Nanobody mutations at the surface of a DUF6514 family protein

An arginine sits on a helix of this target, a DUF6514 family protein from Oscillospiraceae, among acidic and hydrophobic neighbours. The binding site ran from that helix across a loop to nearby strands. All structures were computed, and so was every verdict on whether binding rose, fell or held.

Target, possibly one domain of the protein: MRSVYMGDCRLGGGTVRYHLLVEEVEGLGENYGVQLEGFGQMEAISGVTVSQSRALALLEKLRRCAVTPTGLRDVVEDWLLS

Starting nanobody: QVQLQESGGGSVQPGGSLTLSCAASGYTSSFLAMGWFRQAPGKENEGVAAITTGRGTTTYADSVKGRFTISRDNAKDTVYLRMNSLKPEDTAIYYCASGGNIRLTRAFYRYWGQGTQVTVSS

Folding the sequences together gives this model.
């Protein structure tokens, strides 16, 4: 599994960093996840989508909306179900 | 690091019922779906049912709709699969899995249990 830095968001109390997670699934190609780090926390969800373009768009939404590690799972679940 | 432990497998006659359990431990905030896959002899691994960790949204394979029910106890990070009206074609090793998407596609499930055998025969 690889982690690729994609950018950050500066908040008054610190910085959140956003990474793309890349994993090869045997016989099925790559899947993509997301990882956030900040405020002494790191949260990651792998296997969110098989579309690189959708994963990058999700990460940009997470960064633009200043999503923090604590909120990551709820936001991704809502994104998947919308 | 997520560990998944299945239990509840066994042998039943056609028309019988079983309930499978799967307990998750470790980094349980790293997945947003838990579900069940099965592998029958000579067949591909196929998704059976899954449930999301937040809203509890469920999905089922067409072959089990109306017969199987997936549920979750959020307090224990435990998922249950109640299987009713079992048929010989339900015979398989059942695997618990957790991952980043609710779709019943193996590619989205990072963590897997060791499996529990379900046998349905006369």
């Amino acid at each position: 599994m690889r982690s690729v830095y994609m950018g950050d968001c500066r908040l008054g109390g610190g910085t959140v960093r956003y990474h793309l997670l890349v994993e090869e699934v045997e016989g099925l190609g790559e899947n993509y996840g997301v990882q956030l780090e900040g405020f002494g926390q790191m949260e990651a969800i792998s296997g969110v989508t098989v579309s690189q373009s959708r994963a990058l768009a999700l990460l940009e939404k997470l960064r633009r909306c200043a999503v923090t590690p604590t909120g990551l799972r709820d936001v991704v679940e809502d994104w998947l179900l919308s | 690091q997520v560990q998944l432990q299945e239990s509840g497998g066994g042998s039943v006659q056609p028309g019988g019922s079983l309930t499978l359990s799967c307990a998750a431990s470790g980094y349980t905030s790293s997945f947003l779906a838990m579900g069940w896959f099965r592998q029958a002899p000579g067949k591909e691994n196929e998704g059976v049912a899954a449930i999301t960790t937040g809203r509890g949204t469920t999905t089922y394979a067409d072959s089990v709709k109306g017969r199987f029910t997936i549920s979750r106890d959020n307090a224990k990070d435990t998922v249950y699969l109640r299987m009713n009206s079992l048929k010989p074609e339900d015979t398989a090793i059942y695997y618990c899995a957790s991952g980043g998407n609710i779709r019943l596609t193996r590619a989205f499930y990072r963590y897997w249990g060791q499996g529990t055998q379900v046998t349905v025969s006369s």

Numbering is sequential along each chain and follows no antibody scheme. Each candidate was made from the best design so far, called the reference, and compared with it.

1. The G100R candidate was predicted to be a far worse binder than the reference, the starting nanobody. G100, in CDR3, had made a backbone-to-backbone hydrogen bond with S46 in the target's loop. With arginine, no reliable complex could be modelled. Glycine lets two backbones approach closely, so a long side chain plausibly had no room.

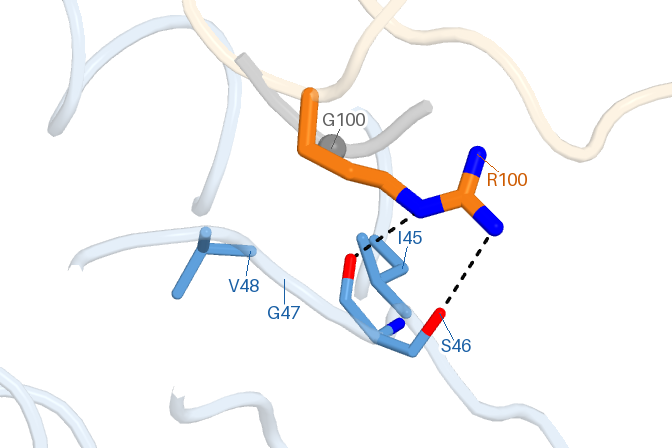
G100R beside target I45, S46, G47 and V48, with the old side chain gray, the new one orange and target residues blue. Throughout, dashed lines are the polar contacts of just the one model drawn; the text counts only contacts that most of the models share.

2. Y27L: a worse binder, by prediction. In CDR1, Y27 had rested against target E43 and hydrogen bonded to it and to the backbone of M42 and A44. Leucine, lacking a polar group, made no lasting contact, and binder S29 also lost its bond to E43. Those losses may have mattered in this background, though they did not show that tyrosine was essential. The reference was unchanged.

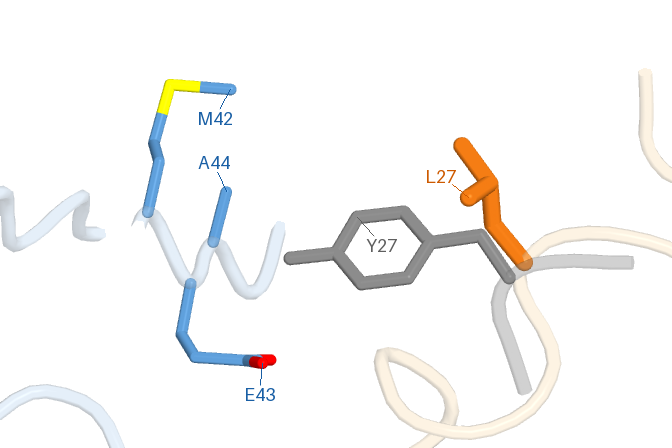
Y27L with target M42, E43 and A44.

3. The F31I candidate probably bound the target better, according to the prediction. F31, in CDR1, had only grazed target R73. I31 hydrogen bonded to that arginine through its backbone, while binder L32 lost its contact with it. The smaller, branched side chain may therefore have acted indirectly, by changing how the loop sat. This became the reference.

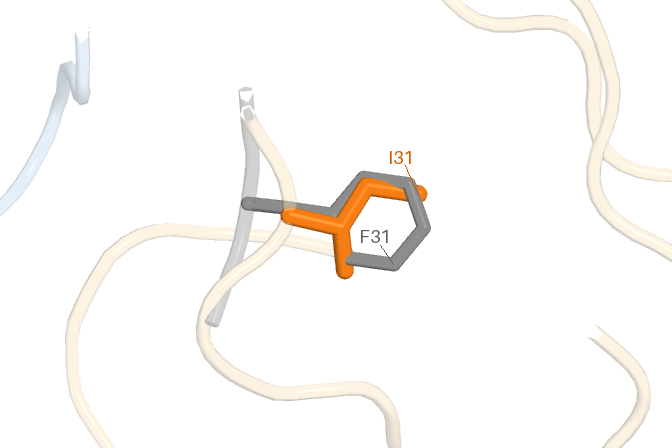
F31I, with no target residue near enough to be drawn.

4. The candidate combining L32I in CDR1 and G56P in CDR2 was a better predicted binder than the reference. L32 had lain against target I45, V76, E77 and L80, and I32 stayed in this partly hydrophobic patch, exchanging L80 for R73. G56 had just brushed target E77, and proline made no persistent contact. Binder T53 gained a hydrogen bond to R73, while binder R55 stopped leaning on E77. This comparison could not divide the credit, and both mutations were carried forward.

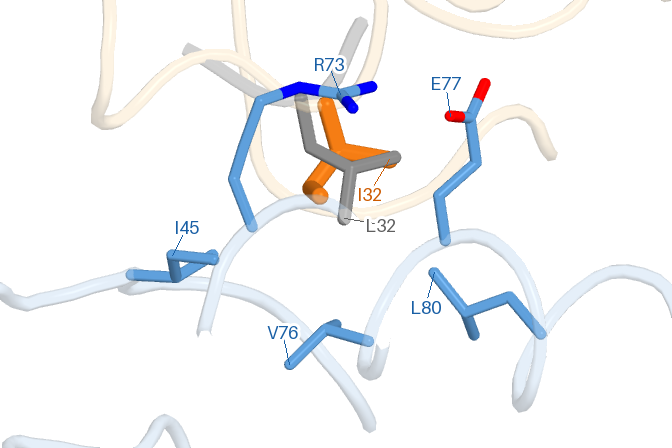
L32I with target I45, R73, V76, E77 and L80.

5. I32L: a much worse binder, as computed. This restored leucine while keeping P56, so it isolated position 32. Leucine touched the same target residues as isoleucine (I45, R73, V76 and E77), but binder I31 lost its backbone bond to R73 and binder T52 its packing against E77. Isoleucine branches closer to the backbone, and I would infer that this shape held its neighbours in better positions. I32 stayed.

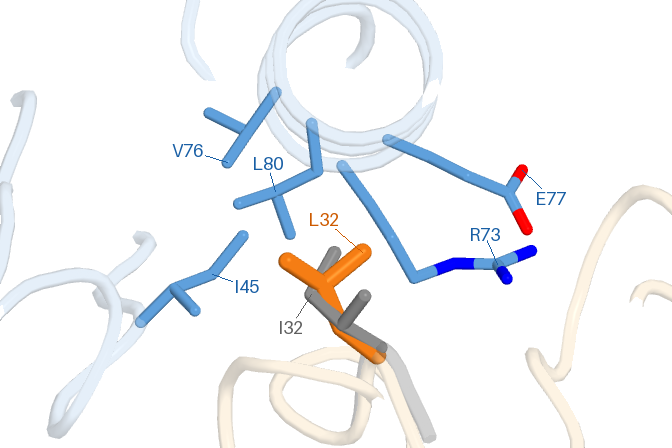
I32L with target I45, R73, V76, E77 and L80.

6. The G100A candidate was expected to bind far more weakly. Alanine touched target V48, but the backbone bond to S46 disappeared. Binder A107 also lost its bond to target N31, F108 its contact with target V48, and R55 its contact with target L81. Even a methyl group seemed enough to disturb the fit, so glycine was kept.

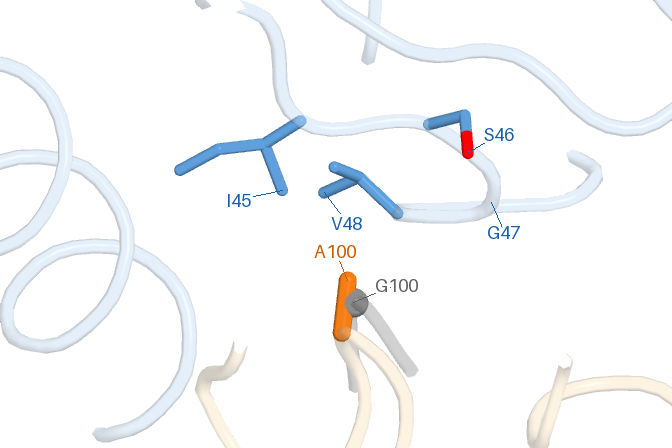
G100A with target I45, S46, G47 and V48.

7. With S29I and N101I together, the candidate was a far worse predicted binder than the reference, and was dropped. S29 had hydrogen bonded to target E43. N101, in CDR3, had bonded to the backbone of target V48 and lain against L80. Isoleucine side chains can make neither bond, but the model found no dependable docked arrangement, and neither mutation could be blamed individually.

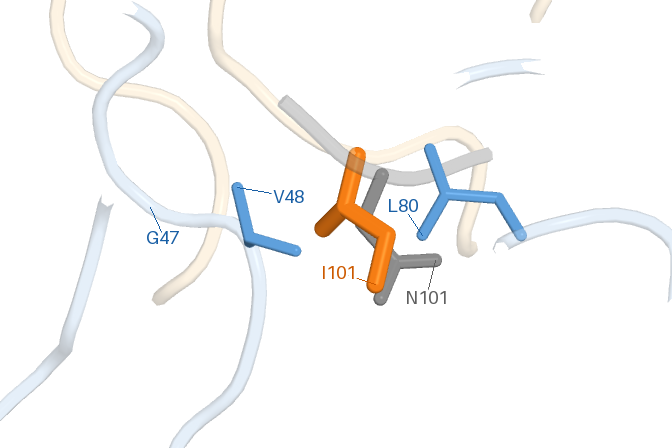
N101I with target G47, V48 and L80.

8. F108L: no real change in predicted binding. In CDR3, F108 had covered target V48, T49 and V50, while leucine covered G47, T49 and V50. Binder G100 gained a backbone bond with G47, and binder R55 lost its salt bridge to target D78. This stretch of loop apparently accepted a smaller hydrophobic side chain. The reference kept F108.

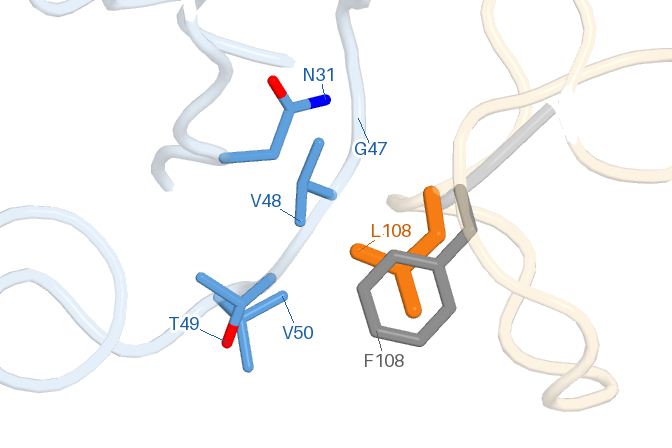
F108L with target N31, G47, V48, T49 and V50.

9. The A107I candidate was modelled as binding the target better. A107, in CDR3, had offered only a backbone hydrogen bond to target N31. Isoleucine kept that bond and nestled against V25, L28, G29, N31 and V50. The likely reason for the gain was that it buried a largely hydrophobic surface that alanine was too short to reach. It joined the reference.

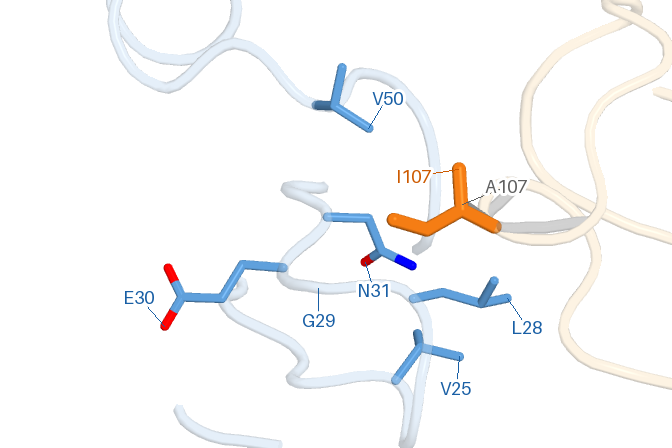
A107I with target V25, L28, G29, E30, N31 and V50.

10. The T53E candidate was predicted to be a worse binder than the reference. T53, in CDR2, had hydrogen bonded to target R73. Glutamate might have formed a salt bridge there, but it only skimmed R73 and E77, perhaps because the acidic E77 repelled it. Binder T28 and T52 gained hydrogen bonds to R73 and E77 respectively, while T52 lost contact with target L81. Threonine was retained.

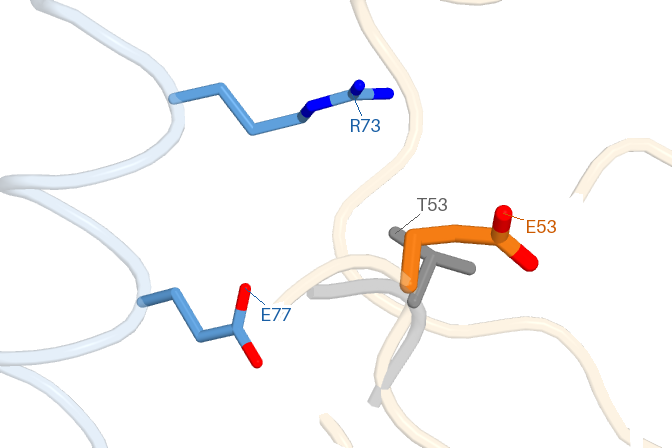
T53E with target R73 and E77.

11. G100E: a far worse binder in the computation, so it was discarded. In this reference, G100 lay lightly against target I45, S46, G47, V48 and L80. Glutamate left no trustworthy model of the complex. Since positive, negative and small neutral side chains had all fared badly, tight space or a backbone shape that needs glycine was a likelier explanation than charge.

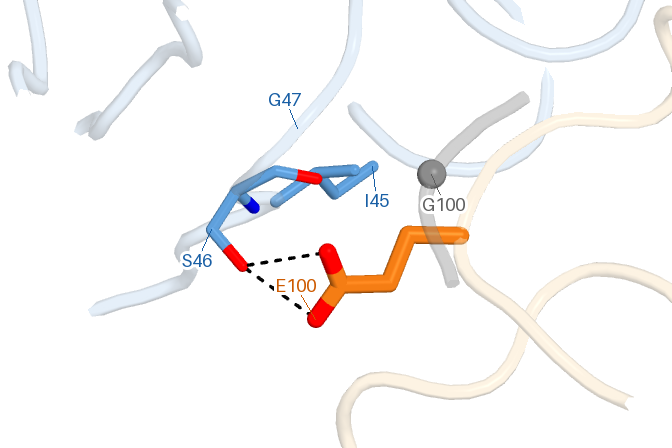
G100E with target I45, S46 and G47.

12. The N101D candidate probably bound worse, going by the model. Asparagine's bond to the target's V48 backbone and its packing against L80 gave way to glancing contacts with G47, V48 and L80. Aspartate is similar in size, but it cannot donate a hydrogen bond and its charge is costly beside a leucine, either of which could explain the drop. Binder R103 also came near the like-charged target R54. N101 stayed.

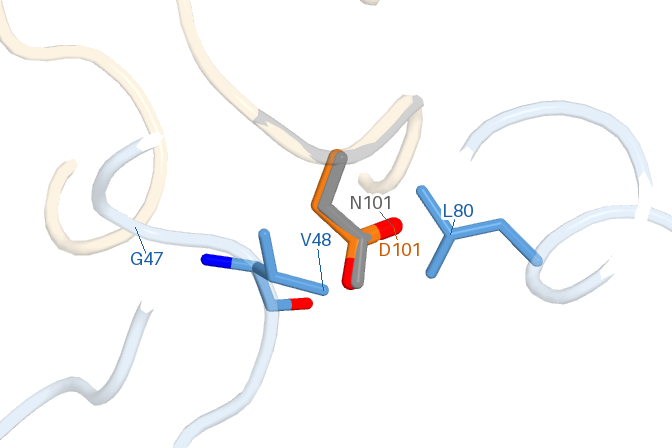
N101D with target G47, V48 and L80.

13. The Y27V candidate was predicted to be about as good a binder as the reference, which stood. Valine gave up tyrosine's bonds to target E43 and the A44 backbone, and had no steady contact of its own. Leucine had also lost contact yet fared worse, so these contacts did not explain the difference. That earlier candidate had a different background and had additionally lost the bond from binder S29.

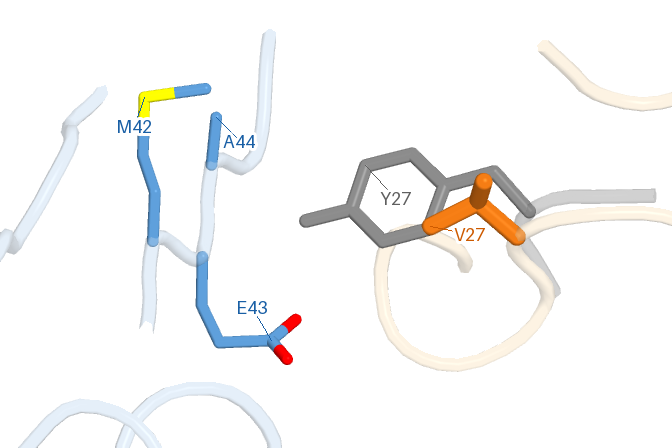
Y27V with target M42, E43 and A44.

14. Y27H: essentially no change in computed binding. Histidine kept a hydrogen bond to target E43, as a polar ring can, but lost the packing against it and the bond to the A44 backbone. Together with valine, this suggested that the current reference depended little on position 27. Y27 remained.

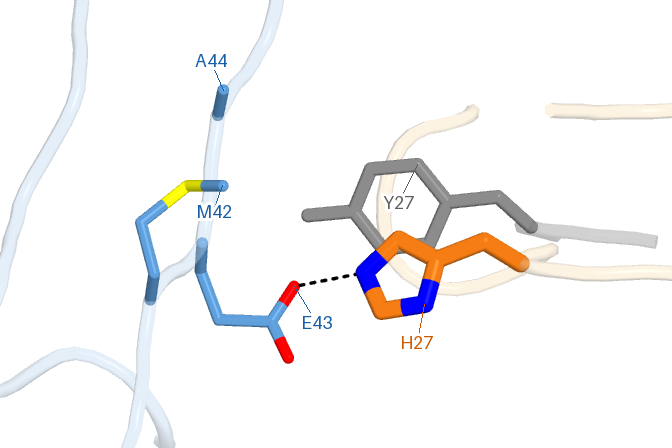
Y27H with target M42, E43 and A44.

15. The F108L candidate, now carrying I107, was expected to bind about equally. Leucine touched target G47 and T49, where phenylalanine had touched V48, T49 and V50, and binder I107 picked up target E30. Again the aromatic ring seemed dispensable, but with no gain the mutation was not adopted.

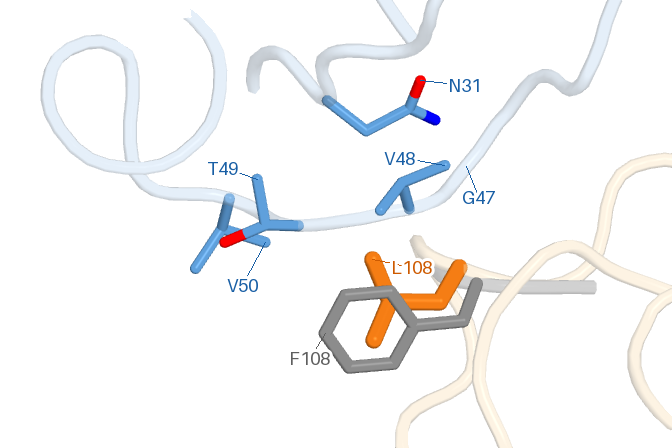
F108L with target N31, G47, V48, T49 and V50.

16. The G54R candidate was, by prediction, as good a binder as the reference. In CDR2, arginine preserved glycine's backbone bond to target E77. It added salt bridges to D74 and D78, lay against D74 and bonded to its backbone. Binder T28 and T52 gained bonds to target R73 and E77 respectively, while T53 lost its bond to R73. That loss, or the cost of stripping water from charged groups, may have cancelled the additions. G54 was kept.

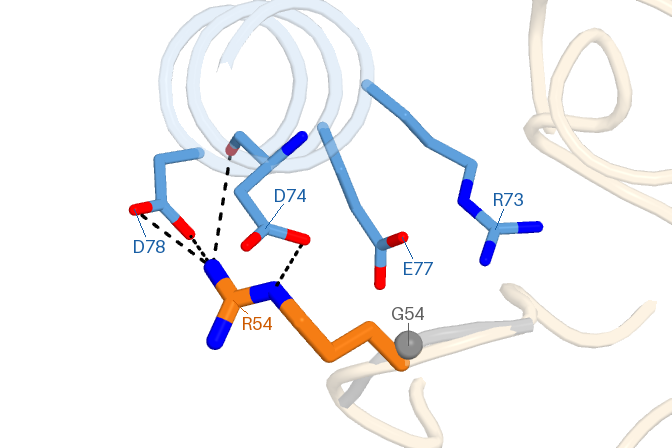
G54R with target R73, D74, E77 and D78.

17. R110Q: predicted binding about unchanged. R110, in CDR3, had formed a salt bridge with target E23 and leaned on M1. Glutamine touched target S46 instead, and binder R106 lost contact with target L28. The salt bridge was evidently worth little or was compensated for, and the reference stood.

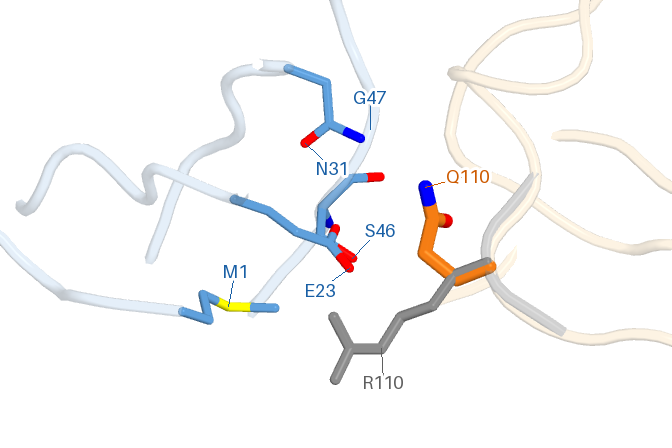
R110Q with target M1, E23, N31, S46 and G47.

The best design overall was candidate 9, carrying F31I, L32I, G56P and A107I. Its interface was modelled with confidence, and it was predicted to bind far better than the starting nanobody.

Final nanobody: QVQLQESGGGSVQPGGSLTLSCAASGYTSSIIAMGWFRQAPGKENEGVAAITTGRPTTTYADSVKGRFTISRDNAKDTVYLRMNSLKPEDTAIYYCASGGNIRLTRIFYRYWGQGTQVTVSS

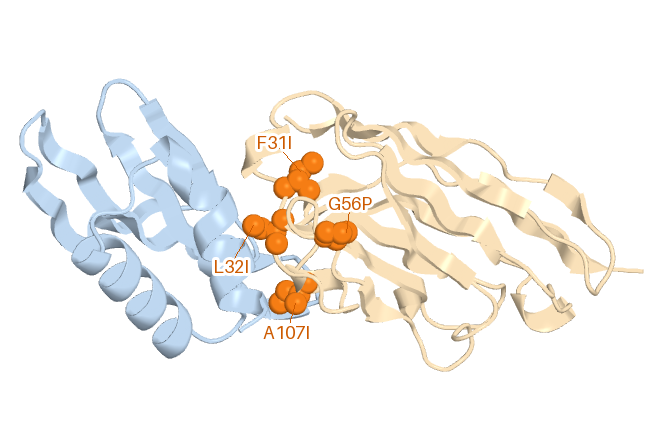
The whole final complex, with the target pale blue, the binder pale orange and the side chains that differ from the start as orange spheres.

For this target, the predictions favored well-fitted hydrophobic side chains in two places: isoleucine at binder position 32, against target I45, R73, V76 and E77, and isoleucine at 107, against V25, L28 and V50. Isoleucine also beat phenylalanine at 31, probably indirectly, while a benefit from P56 was never established. Along the target's loop, they favored glycine at binder position 100 and a neutral hydrogen bond donor, asparagine, at 101. Beside target R73, they preferred the small polar threonine at 53.

Binder position 108 accepted phenylalanine or leucine, 54 glycine or arginine, and 110 arginine or glutamine, so salt bridges at the latter two brought no clear predicted advantage. Position 27 tolerated valine and histidine, though leucine fared worse in the starting background. The predictions argued against any side chain at 100, leucine at 32, acidic residues at 53 or 101, and paired isoleucines at 29 and 101.